# Anatomy of a Binder Interface on Cellobiose Phosphorylase

## The starting design and its seat

The target is cellobiose phosphorylase from *Acidithiobacillus*, possibly just one domain of it. Enzymes of this family use phosphate to split the sugar cellobiose. The binder is a 76-residue minibinder. Every pose and every verdict below comes from computer prediction, not from an experiment, so whether any of these designs really binds is unknown.

Target sequence: MTPAHVAGYLLATSFSALSTPAEAAADLNASSPGVQAARAQLESIAAQMRPYFESGAVGWTANGLVAIHDASAVPLQARAGLSGLVSSNNSALQNLYQQIANANGHPDWEGQIQQTFAQTWISKAPAGYWYQNASGQWQKK

Starting design: MSEEERERIRRERREILRMLVEELKKLMGMTDEEAEALYEESVKKVDTDEYESVVVTLVAAIFAHRMAPIYFPEEQ

Folding the sequences together gives this model.
Amino acid sequence: MTPAHVAGYLLATSFSALSTPAEAAADLNASSPGVQAARAQLESIAAQMRPYFESGAVGWTANGLVAIHDASAVPLQARAGLSGLVSSNNSALQNLYQQIANANGHPDWEGQIQQTFAQTWISKAPAGYWYQNASGQWQKK
Amino acid sequence: MSEEERERIRRERREILRMLVEELKKLMGMTDEEAEALYEESVKKVDTDEYESVVVTLVAAIFAHRMAPIYFPEEQ
Repeated sequence: MTPAHVAGYLLATSFSALSTPAEAAADLNASSPGVQAARAQLESIAAQMRPYFESGAVGWTANGLVAIHDASAVPLQARAGLSGLVSSNNSALQNLYQQIANANGHPDWEGQIQQTFAQTWISKAPAGYWYQNASGQWQKK
Repeated sequence: MSEEERERIRRERREILRMLVEELKKLMGMTDEEAEALYEESVKKVDTDEYESVVVTLVAAIFAHRMAPIYFPEEQ
């Protein structure tokens, strides 16, 4: 499958099949069922993660995943649960990246998709959130 | 491959890149100048082995910005 075919598939489901900008803009949720399912799973987990991002207990890694930044920001009895939640969040993220690659007919694109998402998560993260720079060092937004 | 076929492929690839950049412009709120600069940089790769990587990057950026609200459901 060529790049033109893959881009045409994505853009055809977003733009050319509907012929207007408003209809094209609504296309993401009409895409692959696998992407829609991965998104839904991630939305549930992300809501649970939010207080831990806000407290600095977790942060964005350089490779588009989440890691514990400061476990001391979490009460002792909640730390094991946080570890499991982080693991679930990362599995859902990796599934999302793979499902986007699959939806474009290119399972081999997963790594580059993940890398691009990594940059976007860090860019969009609000002031006060933690992230890893390219050297793996934690920094505050 | 004939020069005519090569030019058709280049033209097709530029059209694909324009469509991807225009969607990303919308999602990121880029100015016309920023979007044109991104398009011009992307087009430099049209006749190279890097074309597919450019397409993947733009596609991934589109999905990433569409999905940013999962974690960052702002903006009021």

In the predicted complex, the binder's helix 3 does most of the work. Near its start, E52 hydrogen-bonds to the target's W109 and S53 to the target's Q112. In the middle, A60 packs on I113 and T116, while F63 reaches L28, I100 and F117. At the far end, Y71 sits among L42, A46, F53, W60, L93 and W121, with a hydrogen bond to N89. In the loop just beyond, F72 packs on W60, W121, K124, A125, P126 and Y129. Helix 1 has no steady contact with the target.

Each variant below carries several substitutions made together on the current lead, which is the best design so far.

## Helix 3 and the aromatic corner

The first variant was I16E+V55W+F63E. In the starting design, I16 made no steady contact, V55 only brushed the target's W109, and F63 packed on L28, I100 and F117. With the starting design as reference, predicted affinity was about maintained, and the lead stayed as it was. The pose shifted: W55 packed on A25 and W109, and E63 hydrogen-bonded to N29 while still packing on F117. That polar contact may have offset some of the lost greasy packing.

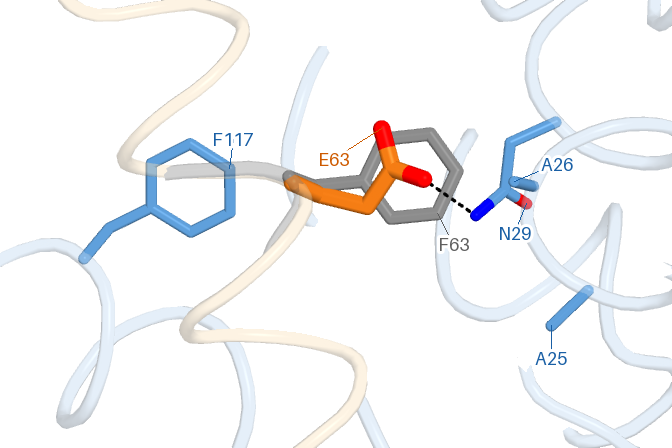
Close-up of F63E, with the old side chain in gray, the new one in orange, and the target's A25, A26, N29 and F117 in blue; the old binder is laid onto the new pose. In every panel, a dashed line is a polar contact in that particular model; the discussion ignores those that don't recur across predictions.

Let's talk about S53N+F63V+Y71M+F72D. These replaced the hydrogen bonds to Q112, the packing on L28, I100 and F117, and both aromatic residues at the end of helix 3. The combination was predicted to hurt binding badly, so the starting design remained the lead. M71 kept much of its pocket but lost N89 and L93, D72 only grazed K124 and P126, and E52 let go of W109. A small, charged aspartate is probably a poor stand-in for an aromatic ring at position 72, though four changes share the loss.

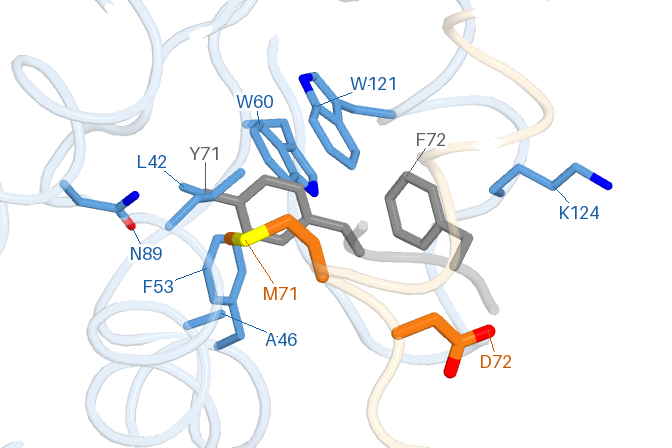
Close-up of Y71M and F72D, with the target's L42, A46, F53, W60, N89, W121 and K124.

Next came E12D+E23A+R66E+A68S. E12 and E23 had no steady contacts, R66 touched L28 and R39 only lightly, and A68 packed on K124. The complex was predicted to bind about as tightly as the current lead, which was kept. S68 still packed on K124, E66 made only light contacts, and A23 gained packing on P3. The main contacts of helix 3 were largely untouched, which probably explains the small effect.

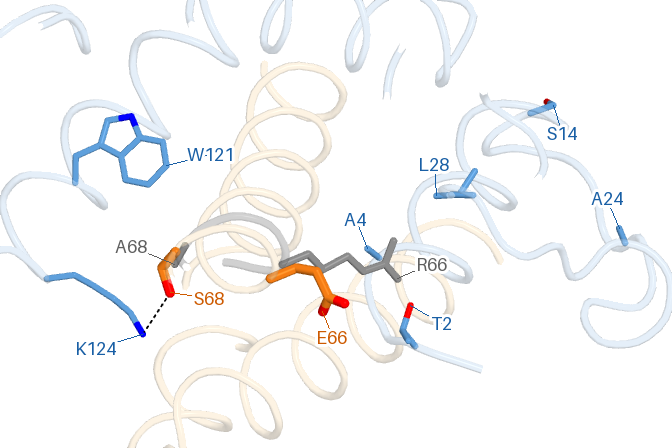
Close-up of R66E and A68S, with the target's T2, A4, S14, A24, L28, W121 and K124.

The next variant, E52S+A61E+F72R, altered the contact with W109, a light touch on T116 and the broad aromatic packing of F72. Against the target, it was predicted to perform worse than the current lead and was set aside. S52 scarcely met W109, E61 packed on T116, and R72 kept only P126, plus a backbone hydrogen bond to R50. A positive side chain probably suits this aromatic patch poorly, with the target's own K124 close by.

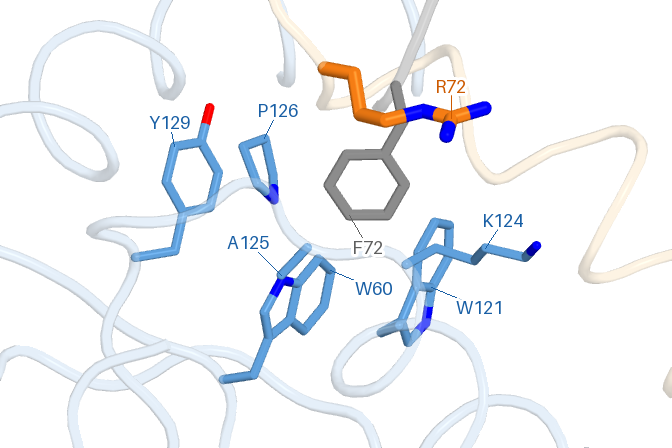
Close-up of F72R, with the target's W60, W121, K124, A125, P126 and Y129.

## The A60 contact and the Y71 pocket

Then came L20V+V56Y+A60H+P73N. L20 had no steady contact, V56 packed on W109 and Q112, A60 on I113 and T116, and P73 on R50. Relative to the current lead, predicted affinity decreased sharply, and the lead stood. Y56 lost Q112 and N73 lost R50. H60 kept its old neighbors and added W109, but E52 lost W109 and F63 lost F117. The bulkier side chains may have pushed helix 3 off its seat.

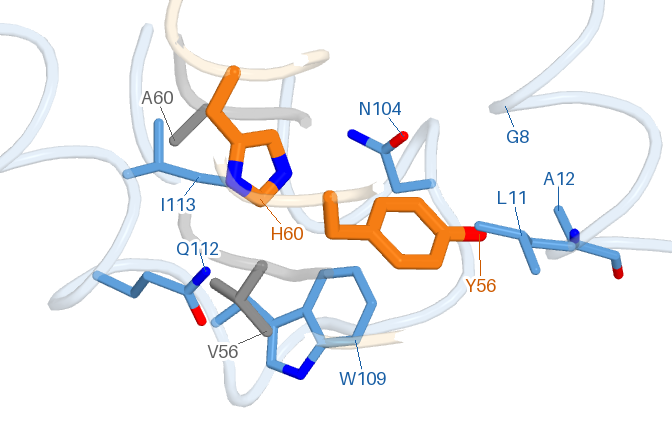
Close-up of A60H and V56Y, with the target's G8, L11, A12, N104, W109, Q112 and I113.

Let's talk about E12Q+L20F+A60I+Y71D. E12 and L20 were idle, A60 packed on I113 and T116, and Y71 filled its pocket and hydrogen-bonded to N89. The prediction was a large loss of binding, with no change of lead. The model could not settle on a placement for this binder, so there are no new contacts to read. A negative charge in the largely greasy Y71 pocket is one plausible cause, but A60I changed a contact residue too.

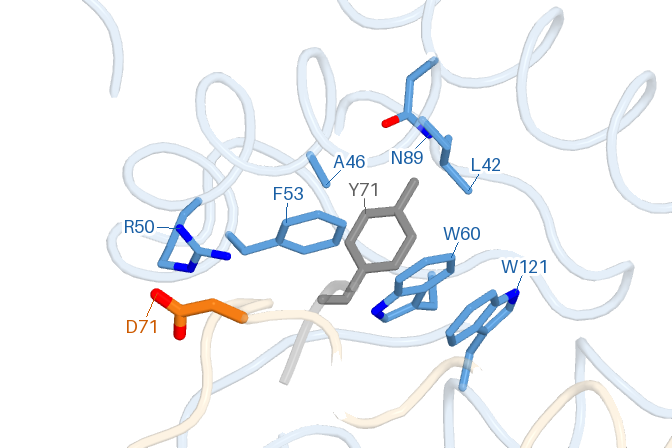
Close-up of Y71D, laid onto the earlier design's pose, with the target's L42, A46, R50, F53, W60, N89 and W121.

The next variant was L20F+K26F+F63Y. Only F63 had steady contacts, with L28, I100 and F117. The complex was predicted to bind about as tightly as the current lead, which did not change. F20 and F26 still found no steady partner. Y63 lost L28, kept I100 and F117, and hydrogen-bonded to N104. Tyrosine keeps the aromatic ring and adds a polar group, so the trade may have been nearly even.

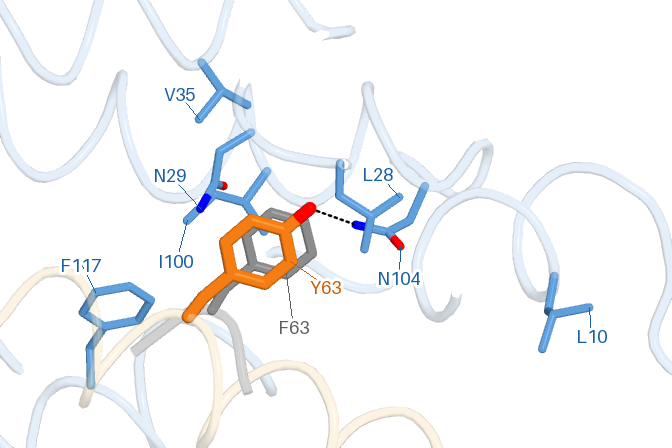
Close-up of F63Y, with the target's L10, L28, N29, V35, I100, N104 and F117.

In V55M+V59P+Y71R, the first two positions had only light contacts, V55 with W109 and V59 with L10 and N104, while Y71 filled its pocket. Against the target, this variant was predicted to perform far worse than the current lead, which was retained. Again the binder had no reliable placement, so the contacts cannot explain the result. Proline commonly disrupts helices, and position 59 lies within helix 3, so V59P is a suspect alongside Y71R.

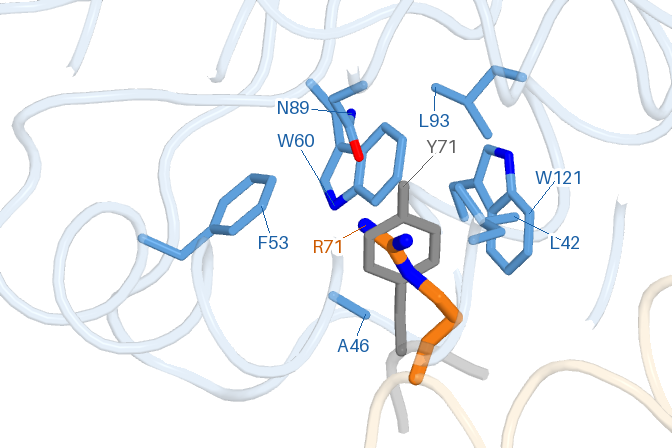
Close-up of Y71R from the variant with V55M and V59P, with the target's L42, A46, F53, W60, N89, L93 and W121.

I16V+S53T+F63Y+Y71I followed. I16 was idle, S53 hydrogen-bonded to Q112, F63 packed on L28, I100 and F117, and Y71 held its pocket. Predicted affinity was about maintained relative to the current lead, which stayed in place. T53 moved to F15, and Y63 hydrogen-bonded to the backbone of L28 and also packed on V35. I71 kept L42, W60 and W121 but lost N89. Isoleucine is still greasy, which may be why the pocket tolerated it here.

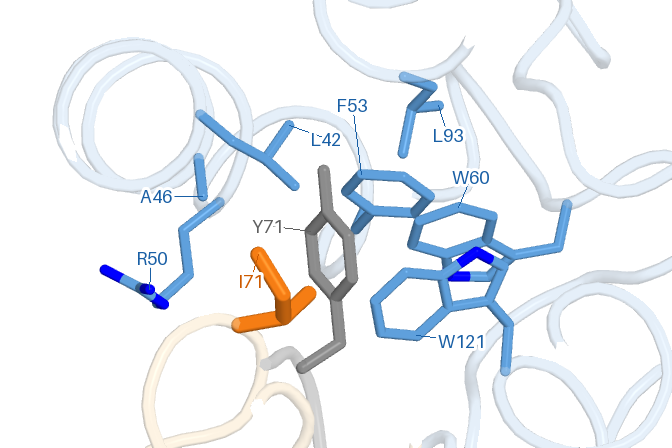
Close-up of Y71I, with the target's L42, A46, R50, F53, W60, L93 and W121.

## From the start of helix 3 to M67

Let's talk about E52Y+V55I+R66M+Y71R. E52 packed on W109 and hydrogen-bonded to it, V55 and R66 made light contacts, and Y71 filled its pocket. Together the changes were predicted to hurt binding badly, and the lead was unchanged. Y52 still packed on W109, and R71 kept A46, W60, W121 and the bond to N89, but lost L42, F53 and L93. Arginine's charge is probably a poor match for those greasy neighbors.

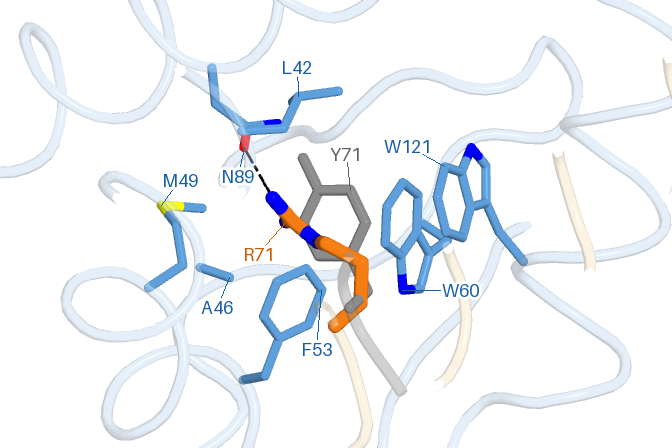
Close-up of Y71R from the variant with E52Y, V55I and R66M, with the target's L42, A46, M49, F53, W60, N89 and W121.

The next variant, E12K+A60K+M67F, changed an idle residue, the A60 contact with I113 and T116, and M67, which packed on L96 and F117. The complex was predicted to bind far less tightly than the current lead, which held its place. F67 gained V35, R39 and I100, but K60 gave up I113 and T116 for W109 and Q112, and E52 lost W109. A long, charged lysine probably fits poorly where a small alanine had packed.

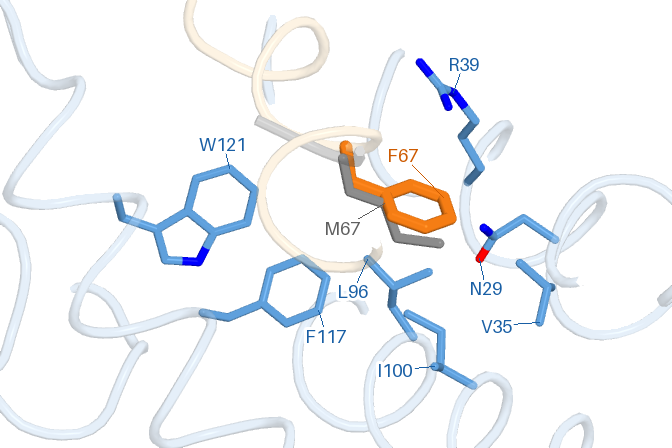
Close-up of M67F, with the target's N29, V35, R39, L96, I100, F117 and W121.

In M19L+Y51R+E52Q+A60L, M19 and Y51 had been idle, E52 held W109, and A60 packed on I113 and T116. Against the target, the variant was predicted to perform worse than the current lead and was not carried forward. R51 hydrogen-bonded to S14, and L60 kept both old contacts and added Q112. Q52, however, left W109 for F15, and V56 lost Q112. The lost contact with W109 may have outweighed the gains.

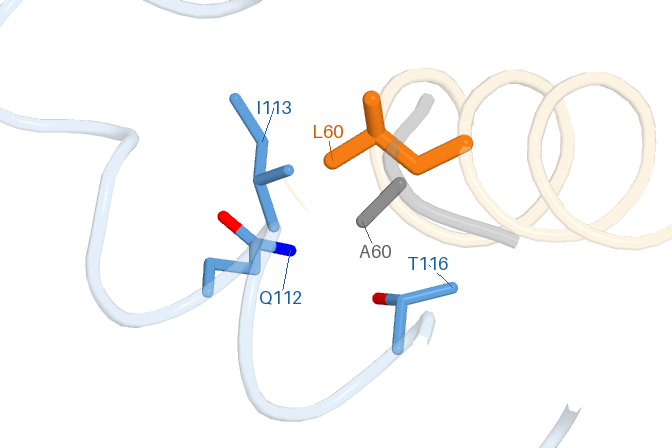
Close-up of A60L, with the target's Q112, I113 and T116.

Y51S+S53D+V55N altered an idle residue, the hydrogen bonds to Q112 and a light touch on W109. Relative to the current lead, predicted affinity decreased, and the lead remained. S51 stayed idle, D53 merely skimmed Q112, and N55 packed on L10. Polar asparagine against greasy leucine is a plausible mismatch, though the changes were not tested apart.

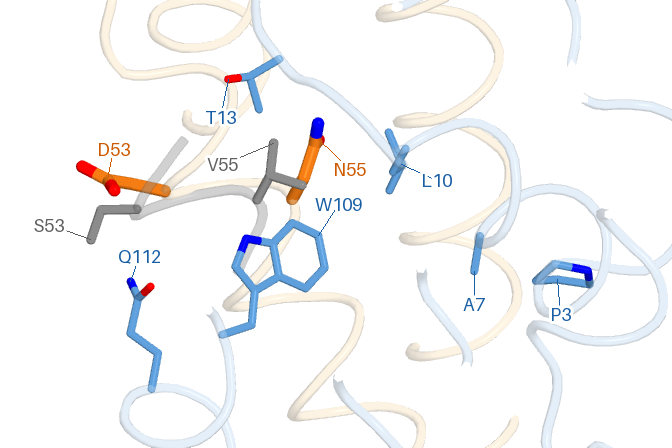
Close-up of V55N and S53D, with the target's P3, A7, L10, T13, W109 and Q112.

## The middle of helix 3

Let's talk about S53D+A61L+F63Y+H65Y. S53 hydrogen-bonded to Q112, A61 only brushed T116, F63 packed on L28, I100 and F117, and H65 on T120. This combination was predicted to help binding, and it became the current lead. D53 hydrogen-bonded to Q112 this time, L61 packed firmly on T116, Y63 kept I100 and F117, and Y65 added K124 to T120. The larger side chains at 61 and 65 probably broadened the packing, but the four changes share the credit.

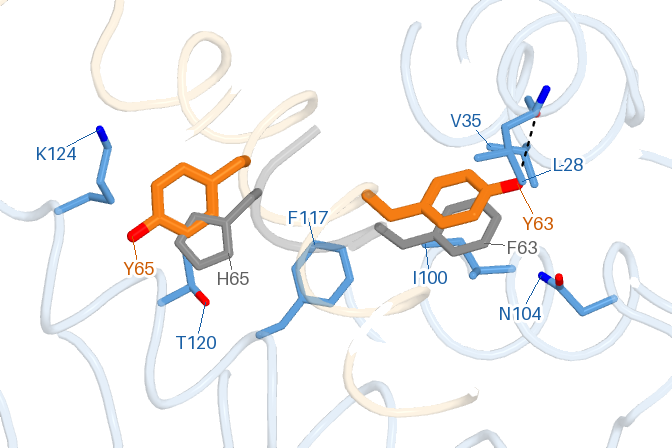
Close-up of F63Y and H65Y, with the target's L28, V35, I100, N104, F117, T120 and K124.

On this new lead came E22Q+A60V+F72W. E22 was idle, A60 packed on I113 and T116, and F72 covered its aromatic patch. The complex was predicted to bind far less tightly than the current lead, which was kept. V60 and W72 touched the same target residues as before, so their own contacts do not explain the drop. E52 did lose W109, perhaps because the added bulk shifted the helix.

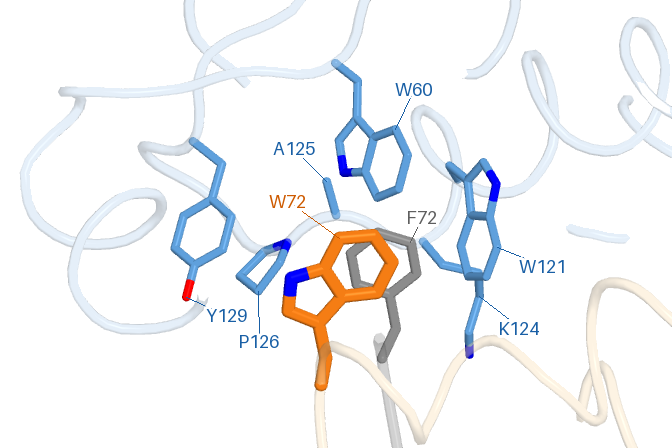
Close-up of F72W, with the target's W60, W121, K124, A125, P126 and Y129.

I16T+L20H+E22Y+M67V was next. In the current lead, I16 and L20 lightly touched A7 and L11, E22 was idle, and M67 packed on R39, L96 and F117. Against the target, the variant was predicted to perform about on par with that lead, which was not replaced. H20 packed on L28, while V67 lost R39 but kept L96 and F117. Valine is also greasy, which probably preserved the essentials.

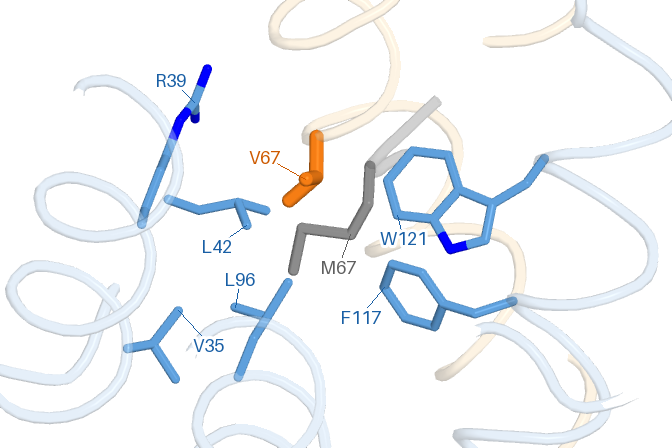
Close-up of M67V, with the target's V35, R39, L42, L96, F117 and W121.

## The end of helix 3 and helix 1

E23L+A64T+I70V changed an idle residue, A64's packing on F117 and T120, and I70's packing on R39, L42 and E43. Predicted affinity decreased relative to the current lead, which stayed. Yet L23 brushed A24, T64 added T116, and V70 kept all its partners. The contacts do not explain this result.

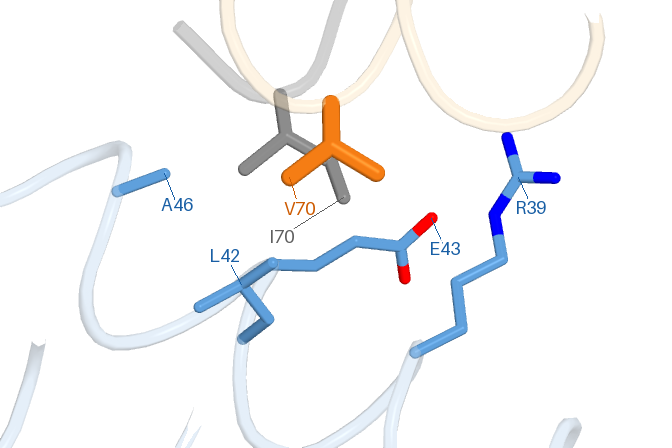
Close-up of I70V, with the target's R39, L42, E43 and A46.

Let's talk about M28P+M67L+A68L. M28, in a loop, was idle, M67 packed on R39, L96 and F117, and A68 on K124. The trio was predicted to help binding and became the current lead. P28 stayed idle and L67 kept its partners, while L68 added W121. M19 packed on P21, and G29's backbone hydrogen-bonded to K124. Leucine at 68 probably offers more greasy surface to W121, but the gain belongs to the trio.

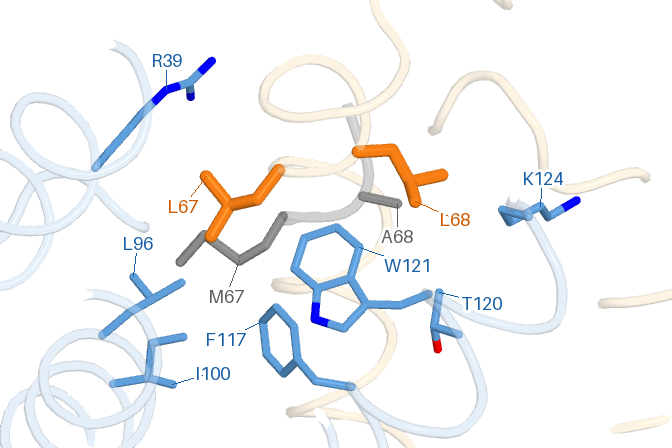
Close-up of M67L and A68L, with the target's R39, L96, I100, F117, T120, W121 and K124.

M19L+D49N+E52M+V55L was built on that lead, where M19 packed on P21 and A24, D49 was idle, E52 brushed L11, and V55 packed on L11 and F15. The complex was predicted to bind about as tightly as the current lead, which was retained. L19 moved to V6 and L10, M52 grazed W109, and L55 lost its steady contacts. One set of greasy contacts may simply have replaced another.

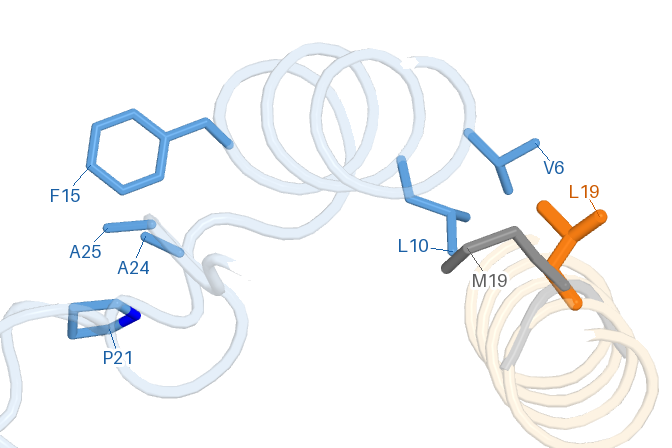
Close-up of M19L, with the target's V6, L10, F15, P21, A24 and A25.

## The final design

The best design overall is the one with M28P, S53D, A61L, F63Y, H65Y, M67L and A68L, predicted to bind better than the starting design.

Final design: MSEEERERIRRERREILRMLVEELKKLPGMTDEEAEALYEESVKKVDTDEYEDVVVTLVALIYAYRLLPIYFPEEQ

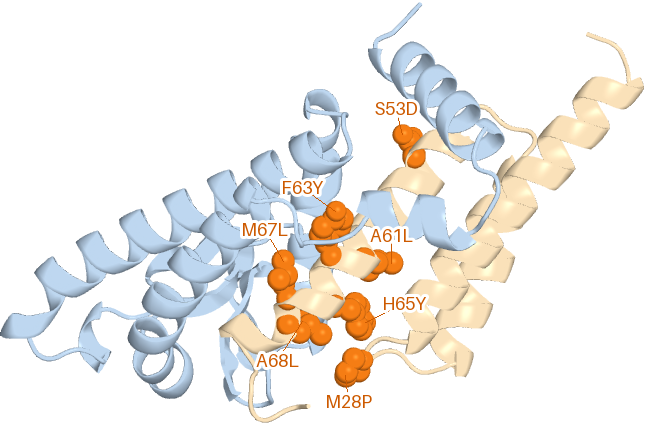
The whole final complex, with the target in pale blue, the binder in pale orange, and the side chains that differ from the start as orange spheres.

## What this target wants from a binder

The predictions favor a mostly greasy helix 3 with a few well-placed polar groups. Position 71 wants a greasy side chain: tyrosine is in the final design and isoleucine was tolerated once, but variants with arginine, aspartate or methionine fell far behind. At 72, phenylalanine is the safest choice. Variants with aspartate, arginine and even tryptophan all did worse.

Position 60 favors small alanine. Every variant that replaced it lost ground, whether the newcomer was greasy, polar or charged, although other changes always came along. Position 63 is more forgiving: tyrosine can pack on F117 and reach polar neighbors, and glutamate held level once. Leucine at 61, 67 and 68 and tyrosine at 65 belong to the combinations that gained, but none was tested alone. Position 67 also accepted valine.

Near the start of helix 3, aspartate at 53 can hydrogen-bond to Q112, but it appeared in both a weaker and a stronger variant, so its value depends on its surroundings. Losing E52's hold on W109 often accompanied poorer predictions, yet the final design does without it. The predictions favor avoiding charge in the Y71 pocket, extra bulk at 60 and proline within helix 3, with that last caution resting on a single combined variant.